Designing a nanobody against an archaeal AMMECR1 domain-containing protein

The target, an AMMECR1 domain-containing protein from Archaea: MEVTILTKPEPYSEPKKMLPDLVRIGRDGLIVSRGPFSGLLLPQVAPECGFDAMDFLSQTCLKAGLPPDAWLDEDTEVQHFEAQIFAEAAPEREVIEKSYADTTCGT

The starting nanobody, numbered sequentially along its chain: QVQLQESGGGLVQPGGSLRLSCAASGTDISKSLMGWYRQAPGKERELVASILSSGNTYYAESVEGRFTISRDNVKNTLYLQMNSLKPEDTAMYYCRDALSNSWGQGTQVTVSS

All structures and binding effects here are computed predictions that only experiments could confirm.

Problem: The first step changes the binder's CDR2 Ser50 to Met and Leu52 to Val. Ser50 grazes target Pro68, while Leu52 rests against target Asp55 and Ser58. What happens?

Solution: The modelled interaction gets stronger, and this design becomes the current lead. Met50 packs against target Pro68 and Asp69, Val52 shifts to target Met54, and binder Asn56 gains a hydrogen bond to target Asp55. Methionine's longer, nonpolar chain probably fills space that serine leaves open, although either substitution could be responsible.

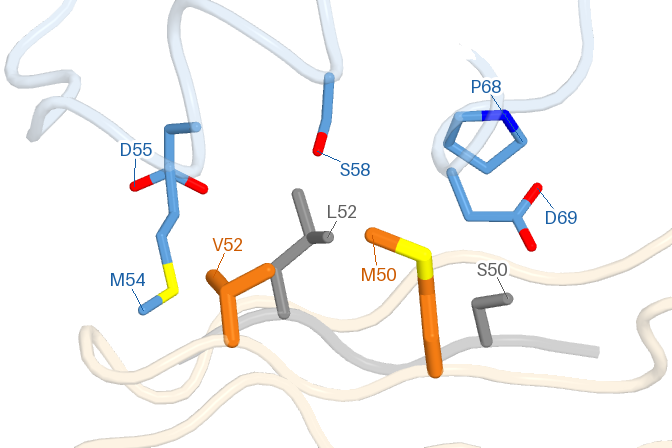
Ser50 to Met and Leu52 to Val near target Met54, Asp55, Ser58, Pro68 and Asp69, with old side chains gray, new ones orange and target residues blue. Dashes in these pictures mark polar contacts in a single prediction; only those that persist from model to model count as bonds in the text.

Problem: Binder Tyr58, in CDR2, now hydrogen-bonds to target Asp55 and lies against target Ser58, Gln59, Leu62 and Pro68. Binder Arg96, in CDR3, brushes target Asp69 and Leu72. What follows from Tyr58 to Asp with Arg96 to Leu?

Solution: The modelled interaction gets much weaker. Binder Asp58 reaches only target Leu62, and Leu96 hardly meets target Asp69. Losing the broad ring and adding negative charge near an acidic surface are both plausible costs.

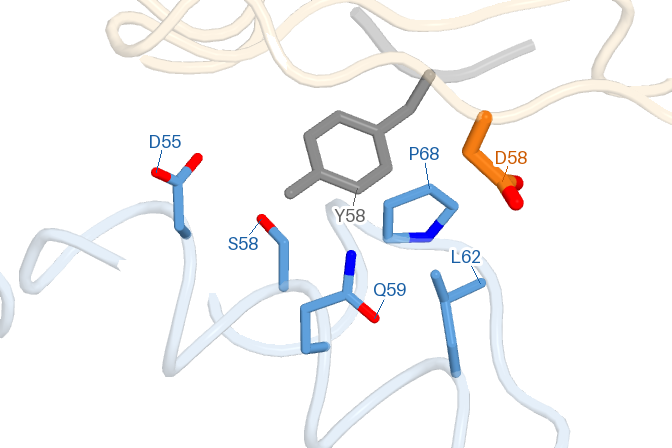
Tyr58 to Asp beside target Asp55, Ser58, Gln59, Leu62 and Pro68.

Problem: The binder's CDR1 Leu33 sits against target Trp71. How does the lead respond to Leu33 to Phe, together with Tyr58 to Leu at the ring spanning target Asp55 to Pro68?

Solution: A weaker modelled interaction results. Phe33 touches target Met54, Asp69, Trp71 and Leu72, but Leu58 keeps only target Pro68. The wider reach at position 33 apparently cannot make up for tyrosine's lost packing and hydrogen bond.

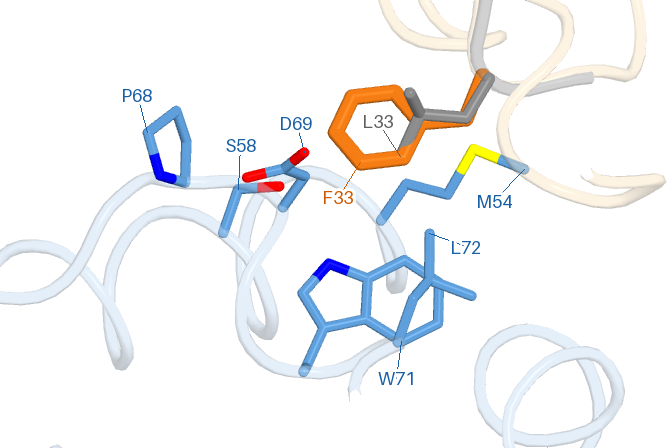
Leu33 to Phe among target Met54, Asp69, Trp71 and Leu72.

Problem: Binder Val52 contacts target Met54, and the CDR2 residue Asn56 hydrogen-bonds to target Asp55. What do Val52 to Ile and Asn56 to Val do?

Solution: They weaken the modelled interaction. Ile52 lies against target Asp55 and Ser58, as the original leucine did, and Val56 only skims target Gln59. Valine's side chain cannot donate a hydrogen bond, which may explain part of the loss.

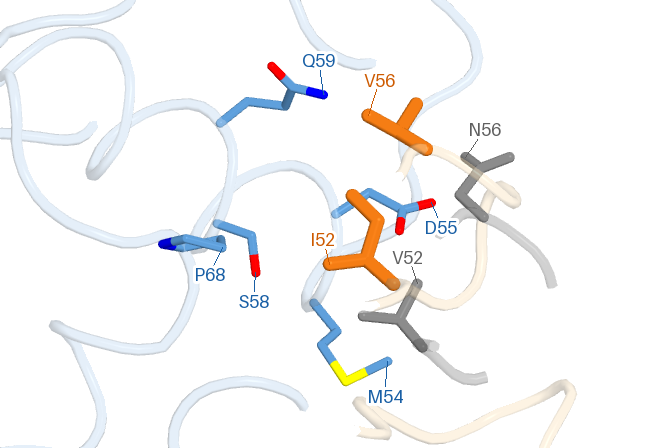
Val52 to Ile and Asn56 to Val near target Met54, Asp55, Ser58 and Gln59.

Problem: This step changes binder Ser54 to Gly and Tyr58 to Gly. Both CDR2 residues hydrogen-bond to target Asp55, and the tyrosine also covers target Leu62 and Pro68. What is the effect?

Solution: The modelled interaction weakens sharply. Gly54 still bonds to target Asp55 through the backbone, whereas Gly58 makes no lasting contact. The missing ring is the likelier cause, though two glycines may also loosen the loop.

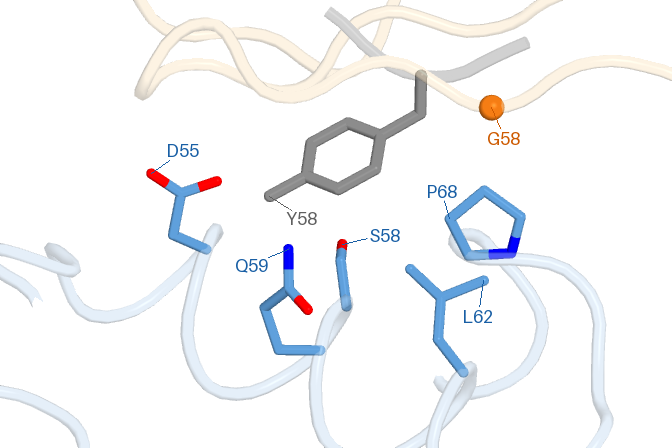
Tyr58 to Gly beside target Asp55, Ser58, Gln59, Leu62 and Pro68.

Problem: Binder Met50 lies against target Pro68 and Asp69, and the CDR3 residue Leu99 against target Met54. How do Met50 to Phe and Leu99 to Glu fare?

Solution: The modelled interaction is far weaker. No reliable binding arrangement emerges, so new contacts cannot be read. A rigid ring may not fit where methionine bends, and glutamate may suit a nonpolar neighbour poorly.

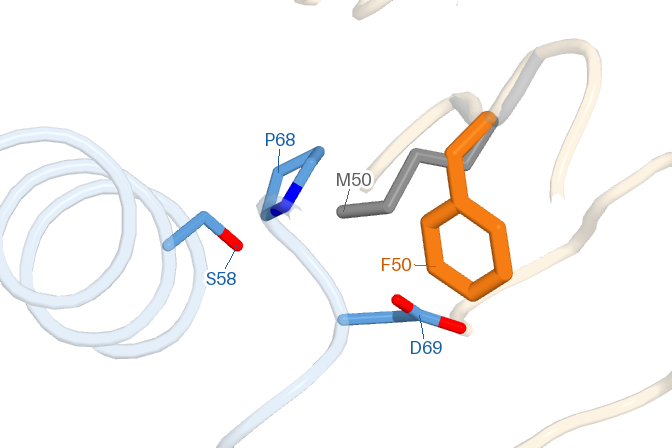
An overlay of Met50 to Phe near target Ser58, Pro68 and Asp69.

Problem: The binder's CDR1 Ser32 grazes target Met54. Its CDR2 Ser53 touches the same methionine and hydrogen-bonds to target Asp52. What comes of Ser32 to Thr with Ser53 to Lys?

Solution: The modelled interaction strengthens, and both substitutions join Met50 and Val52 in the current lead. Thr32 still only grazes target Met54, while Lys53 packs against it without serine's hydrogen bond. These contacts do not explain the gain, although positive charge near an acidic surface might help.

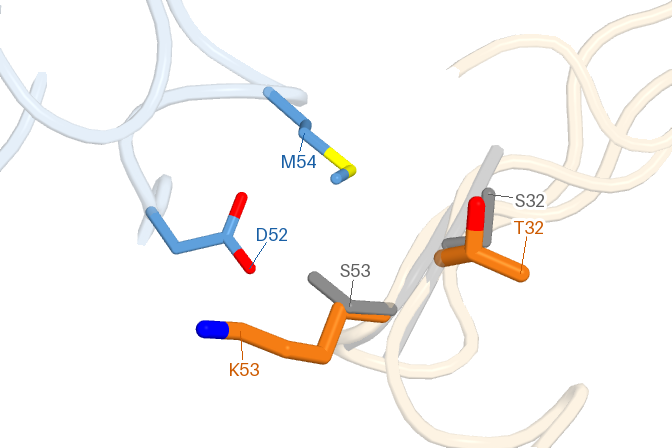
Ser32 to Thr and Ser53 to Lys near target Asp52 and Met54.

Problem: Binder Ser54 now has a backbone hydrogen bond to target Asp52 and, like binder Tyr58, bonds to target Asp55. What if Ser54 to Leu accompanies Tyr58 to Ser?

Solution: The modelled interaction loses much of its strength. Leu54 rests on target Phe51 and Asp55, and binder Ser58 touches only target Pro68. Binder positions 54, 56 and 58 all lose their hydrogen bonds to target Asp55, suggesting that this cluster matters.

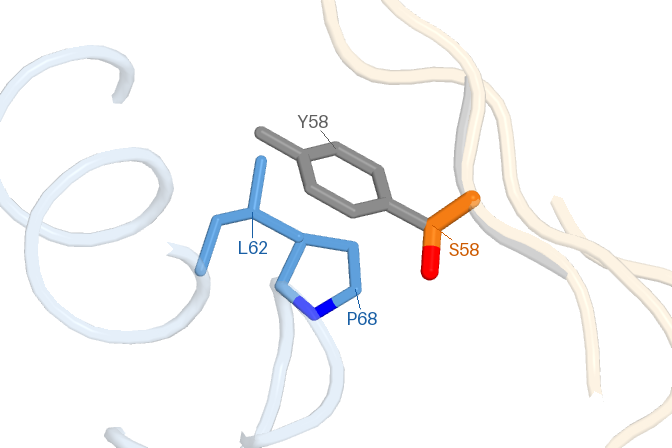
An overlay of Tyr58 to Ser beside target Leu62 and Pro68.

Problem: The binder's CDR1 Lys31 lightly touches target Met54, while its Asn56 bonds to target Asp55. Which way do Lys31 to Ala and Asn56 to Lys move the prediction?

Solution: The modelled interaction gets weaker. Ala31 has no stable contact, yet Lys56 forms a salt bridge with target Asp55 and a hydrogen bond to the backbone of target Gly50. The contacts offer no clear explanation, and a new salt bridge evidently does not guarantee a gain.

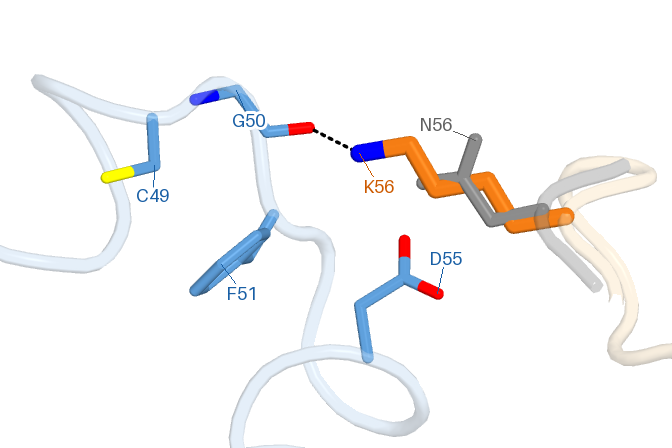
Asn56 to Lys near target Cys49, Gly50, Phe51 and Asp55.

Problem: Binder Leu33 meets target Trp71, and binder Leu99 now meets target Lys17 and Met54. What is the result of Leu33 to Arg with Leu99 to Lys?

Solution: A much weaker modelled interaction follows, with no dependable placement of the binder. Both leucines face largely nonpolar surface, where charged groups would probably pay a price for shedding water.

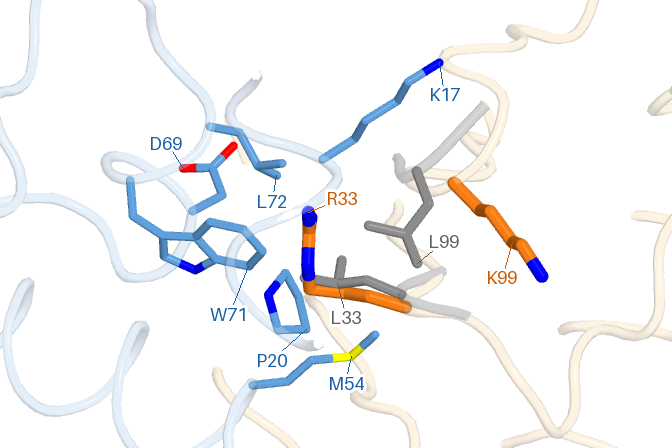
An overlay of Leu33 to Arg and Leu99 to Lys near target Lys17, Met54, Asp69 and Trp71.

Problem: The next step pairs binder Leu33 to Tyr, beside target Trp71, with Tyr58 to Arg, over target Leu62 and Pro68. How does the design fare?

Solution: The modelled interaction is greatly weakened, and the binder's position is uncertain. Arginine may be a poor stand-in for the ring on this partly nonpolar patch, and Tyr33 may crowd its site.

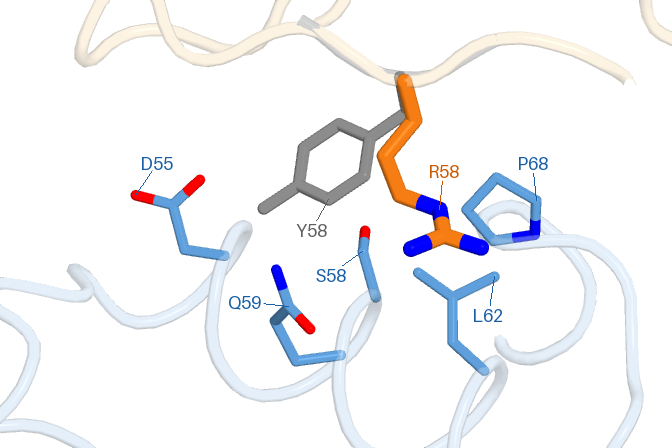
An overlay of Tyr58 to Arg beside target Asp55, Ser58, Gln59, Leu62 and Pro68.

Problem: Binder Ser54 bonds to target Asp52 and Asp55, and binder Arg96 brushes target Asp69 and Leu72. What do Ser54 to Asn and Arg96 to Lys produce?

Solution: The modelled interaction comes out weaker. Asn54 has a backbone hydrogen bond to target Asp55 but none to Asp52, and Lys96 just grazes target Asp69. Binder Leu33 also leaves target Trp71, and framework Leu47 leaves target Pro68 and Asp69. Even conservative substitutions seem able to disturb packing elsewhere.

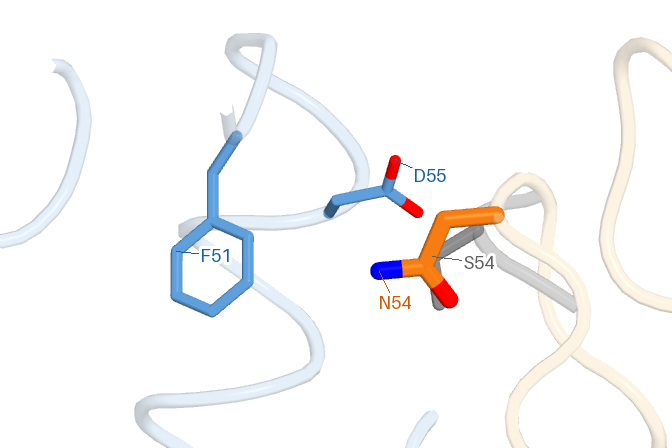
An overlay of Ser54 to Asn near target Phe51 and Asp55.

Problem: Consider binder Thr32 to Trp and Ser54 to Arg. The threonine skims target Met54, and the serine links target Asp52 and Asp55. What changes?

Solution: The modelled interaction becomes far weaker, and the binder sits differently. Trp32 packs against target Met54. Arg54 forms a salt bridge with target Asp55, touches target Phe51 and bonds to the backbone of target Cys49 and Gly50. The bulkier side chains may not fit the earlier arrangement.

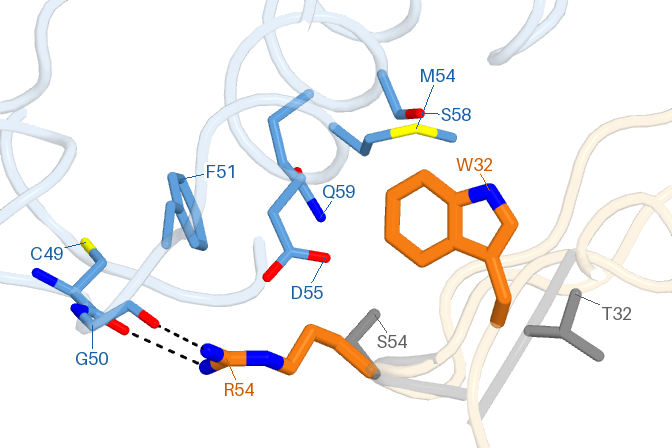
An overlay of Thr32 to Trp and Ser54 to Arg near target Cys49, Gly50, Phe51, Met54 and Asp55.

Problem: Binder Val52 rests on target Met54, and binder Asn56 bonds to target Asp55. What happens with Val52 to Asn and Asn56 to Tyr?

Solution: The modelled interaction drops steeply. Asn52 now bonds to target Asp55, and Tyr56 lies against target Gln59 and Leu62. Salt bridges appear from binder Lys53 to target Asp52 and binder Arg96 to target Asp69, but they apparently cannot replace the lost packing on target Met54 and Trp71.

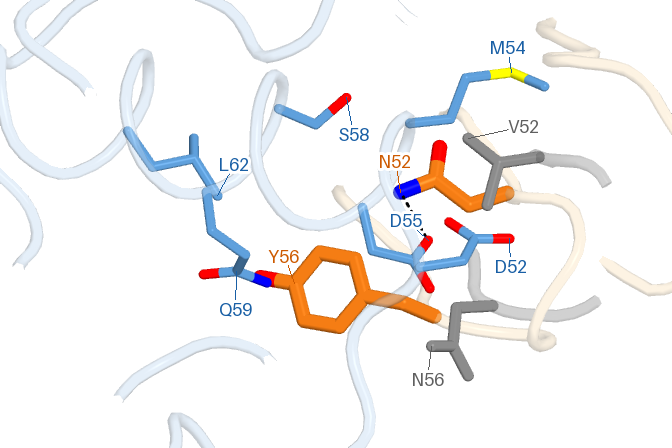
Val52 to Asn and Asn56 to Tyr near target Asp52, Met54, Asp55, Gln59 and Leu62.

Problem: Binder Tyr58 spans target Asp55 to Pro68, while binder Leu99 touches target Lys17 and Met54. What is the effect of Tyr58 to Asn with Leu99 to Arg?

Solution: The modelled interaction is much weaker, and no trustworthy complex forms. Asparagine probably covers too little surface. Every charged residue tried at position 99 accompanies this outcome, though always alongside another substitution.

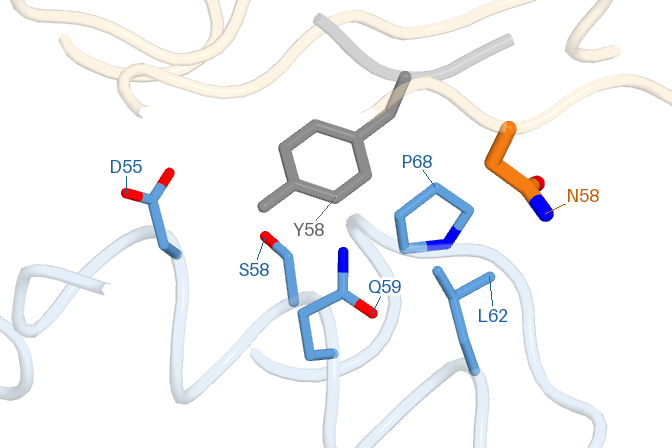
Tyr58 to Asn beside target Asp55, Ser58, Gln59, Leu62 and Pro68.

Problem: Binder Asn56 and Tyr58 both hydrogen-bond to target Asp55. How does the lead respond to Asn56 to Leu and Tyr58 to Phe?

Solution: The modelled interaction weakens. Phe58 keeps target Leu62 and Pro68, Leu56 only brushes target Gln59, and neither bonds to target Asp55. A ring alone seems insufficient when both polar groups are gone.

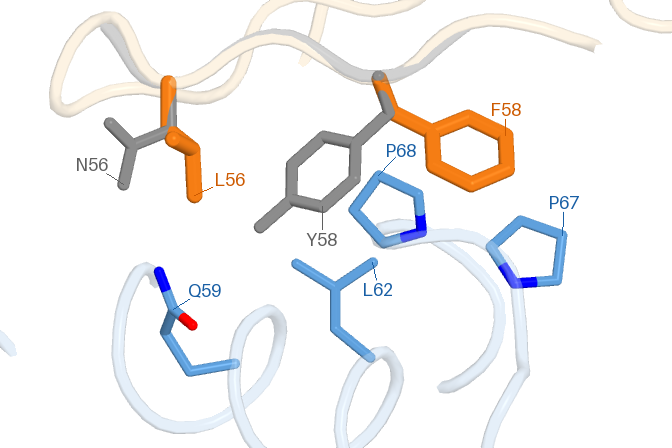
An overlay of Asn56 to Leu and Tyr58 to Phe near target Gln59, Leu62, Pro67 and Pro68.

The best design carries Ser32 to Thr, Ser50 to Met, Leu52 to Val and Ser53 to Lys. Its interface is confidently predicted, and its modelled interaction is far stronger than the starting nanobody's.

Its sequence is: QVQLQESGGGLVQPGGSLRLSCAASGTDISKTLMGWYRQAPGKERELVAMIVKSGNTYYAESVEGRFTISRDNVKNTLYLQMNSLKPEDTAMYYCRDALSNSWGQGTQVTVSS

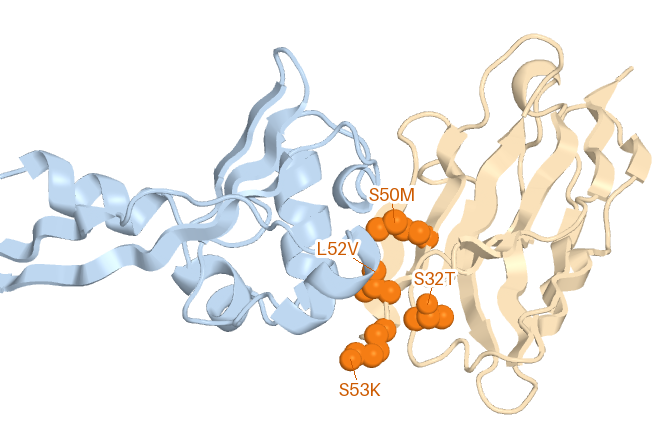
The final complex, with the target pale blue, the binder pale orange and the substituted side chains as orange spheres.

Because substitutions came in pairs, individual preferences remain inferences. The predictions favor hydrogen-bonding side chains around the target's helical Asp55: binder Ser54, Asn56 and Tyr58, whose ring also covers target Ser58, Gln59, Leu62 and Pro68. At the target loop holding Pro68 and Asp69, they favor flexible, nonpolar Met50, supported by framework Leu47 and a hydrogen bond from framework Tyr37. Target Met54 suits compact Val52, Leu99 and contact from Lys53, while target Trp71 suits Leu33.

The predictions argue against replacing binder Tyr58, putting charge at position 33 or 99, enlarging Ser54, or trading existing packing and hydrogen bonds for new salt bridges.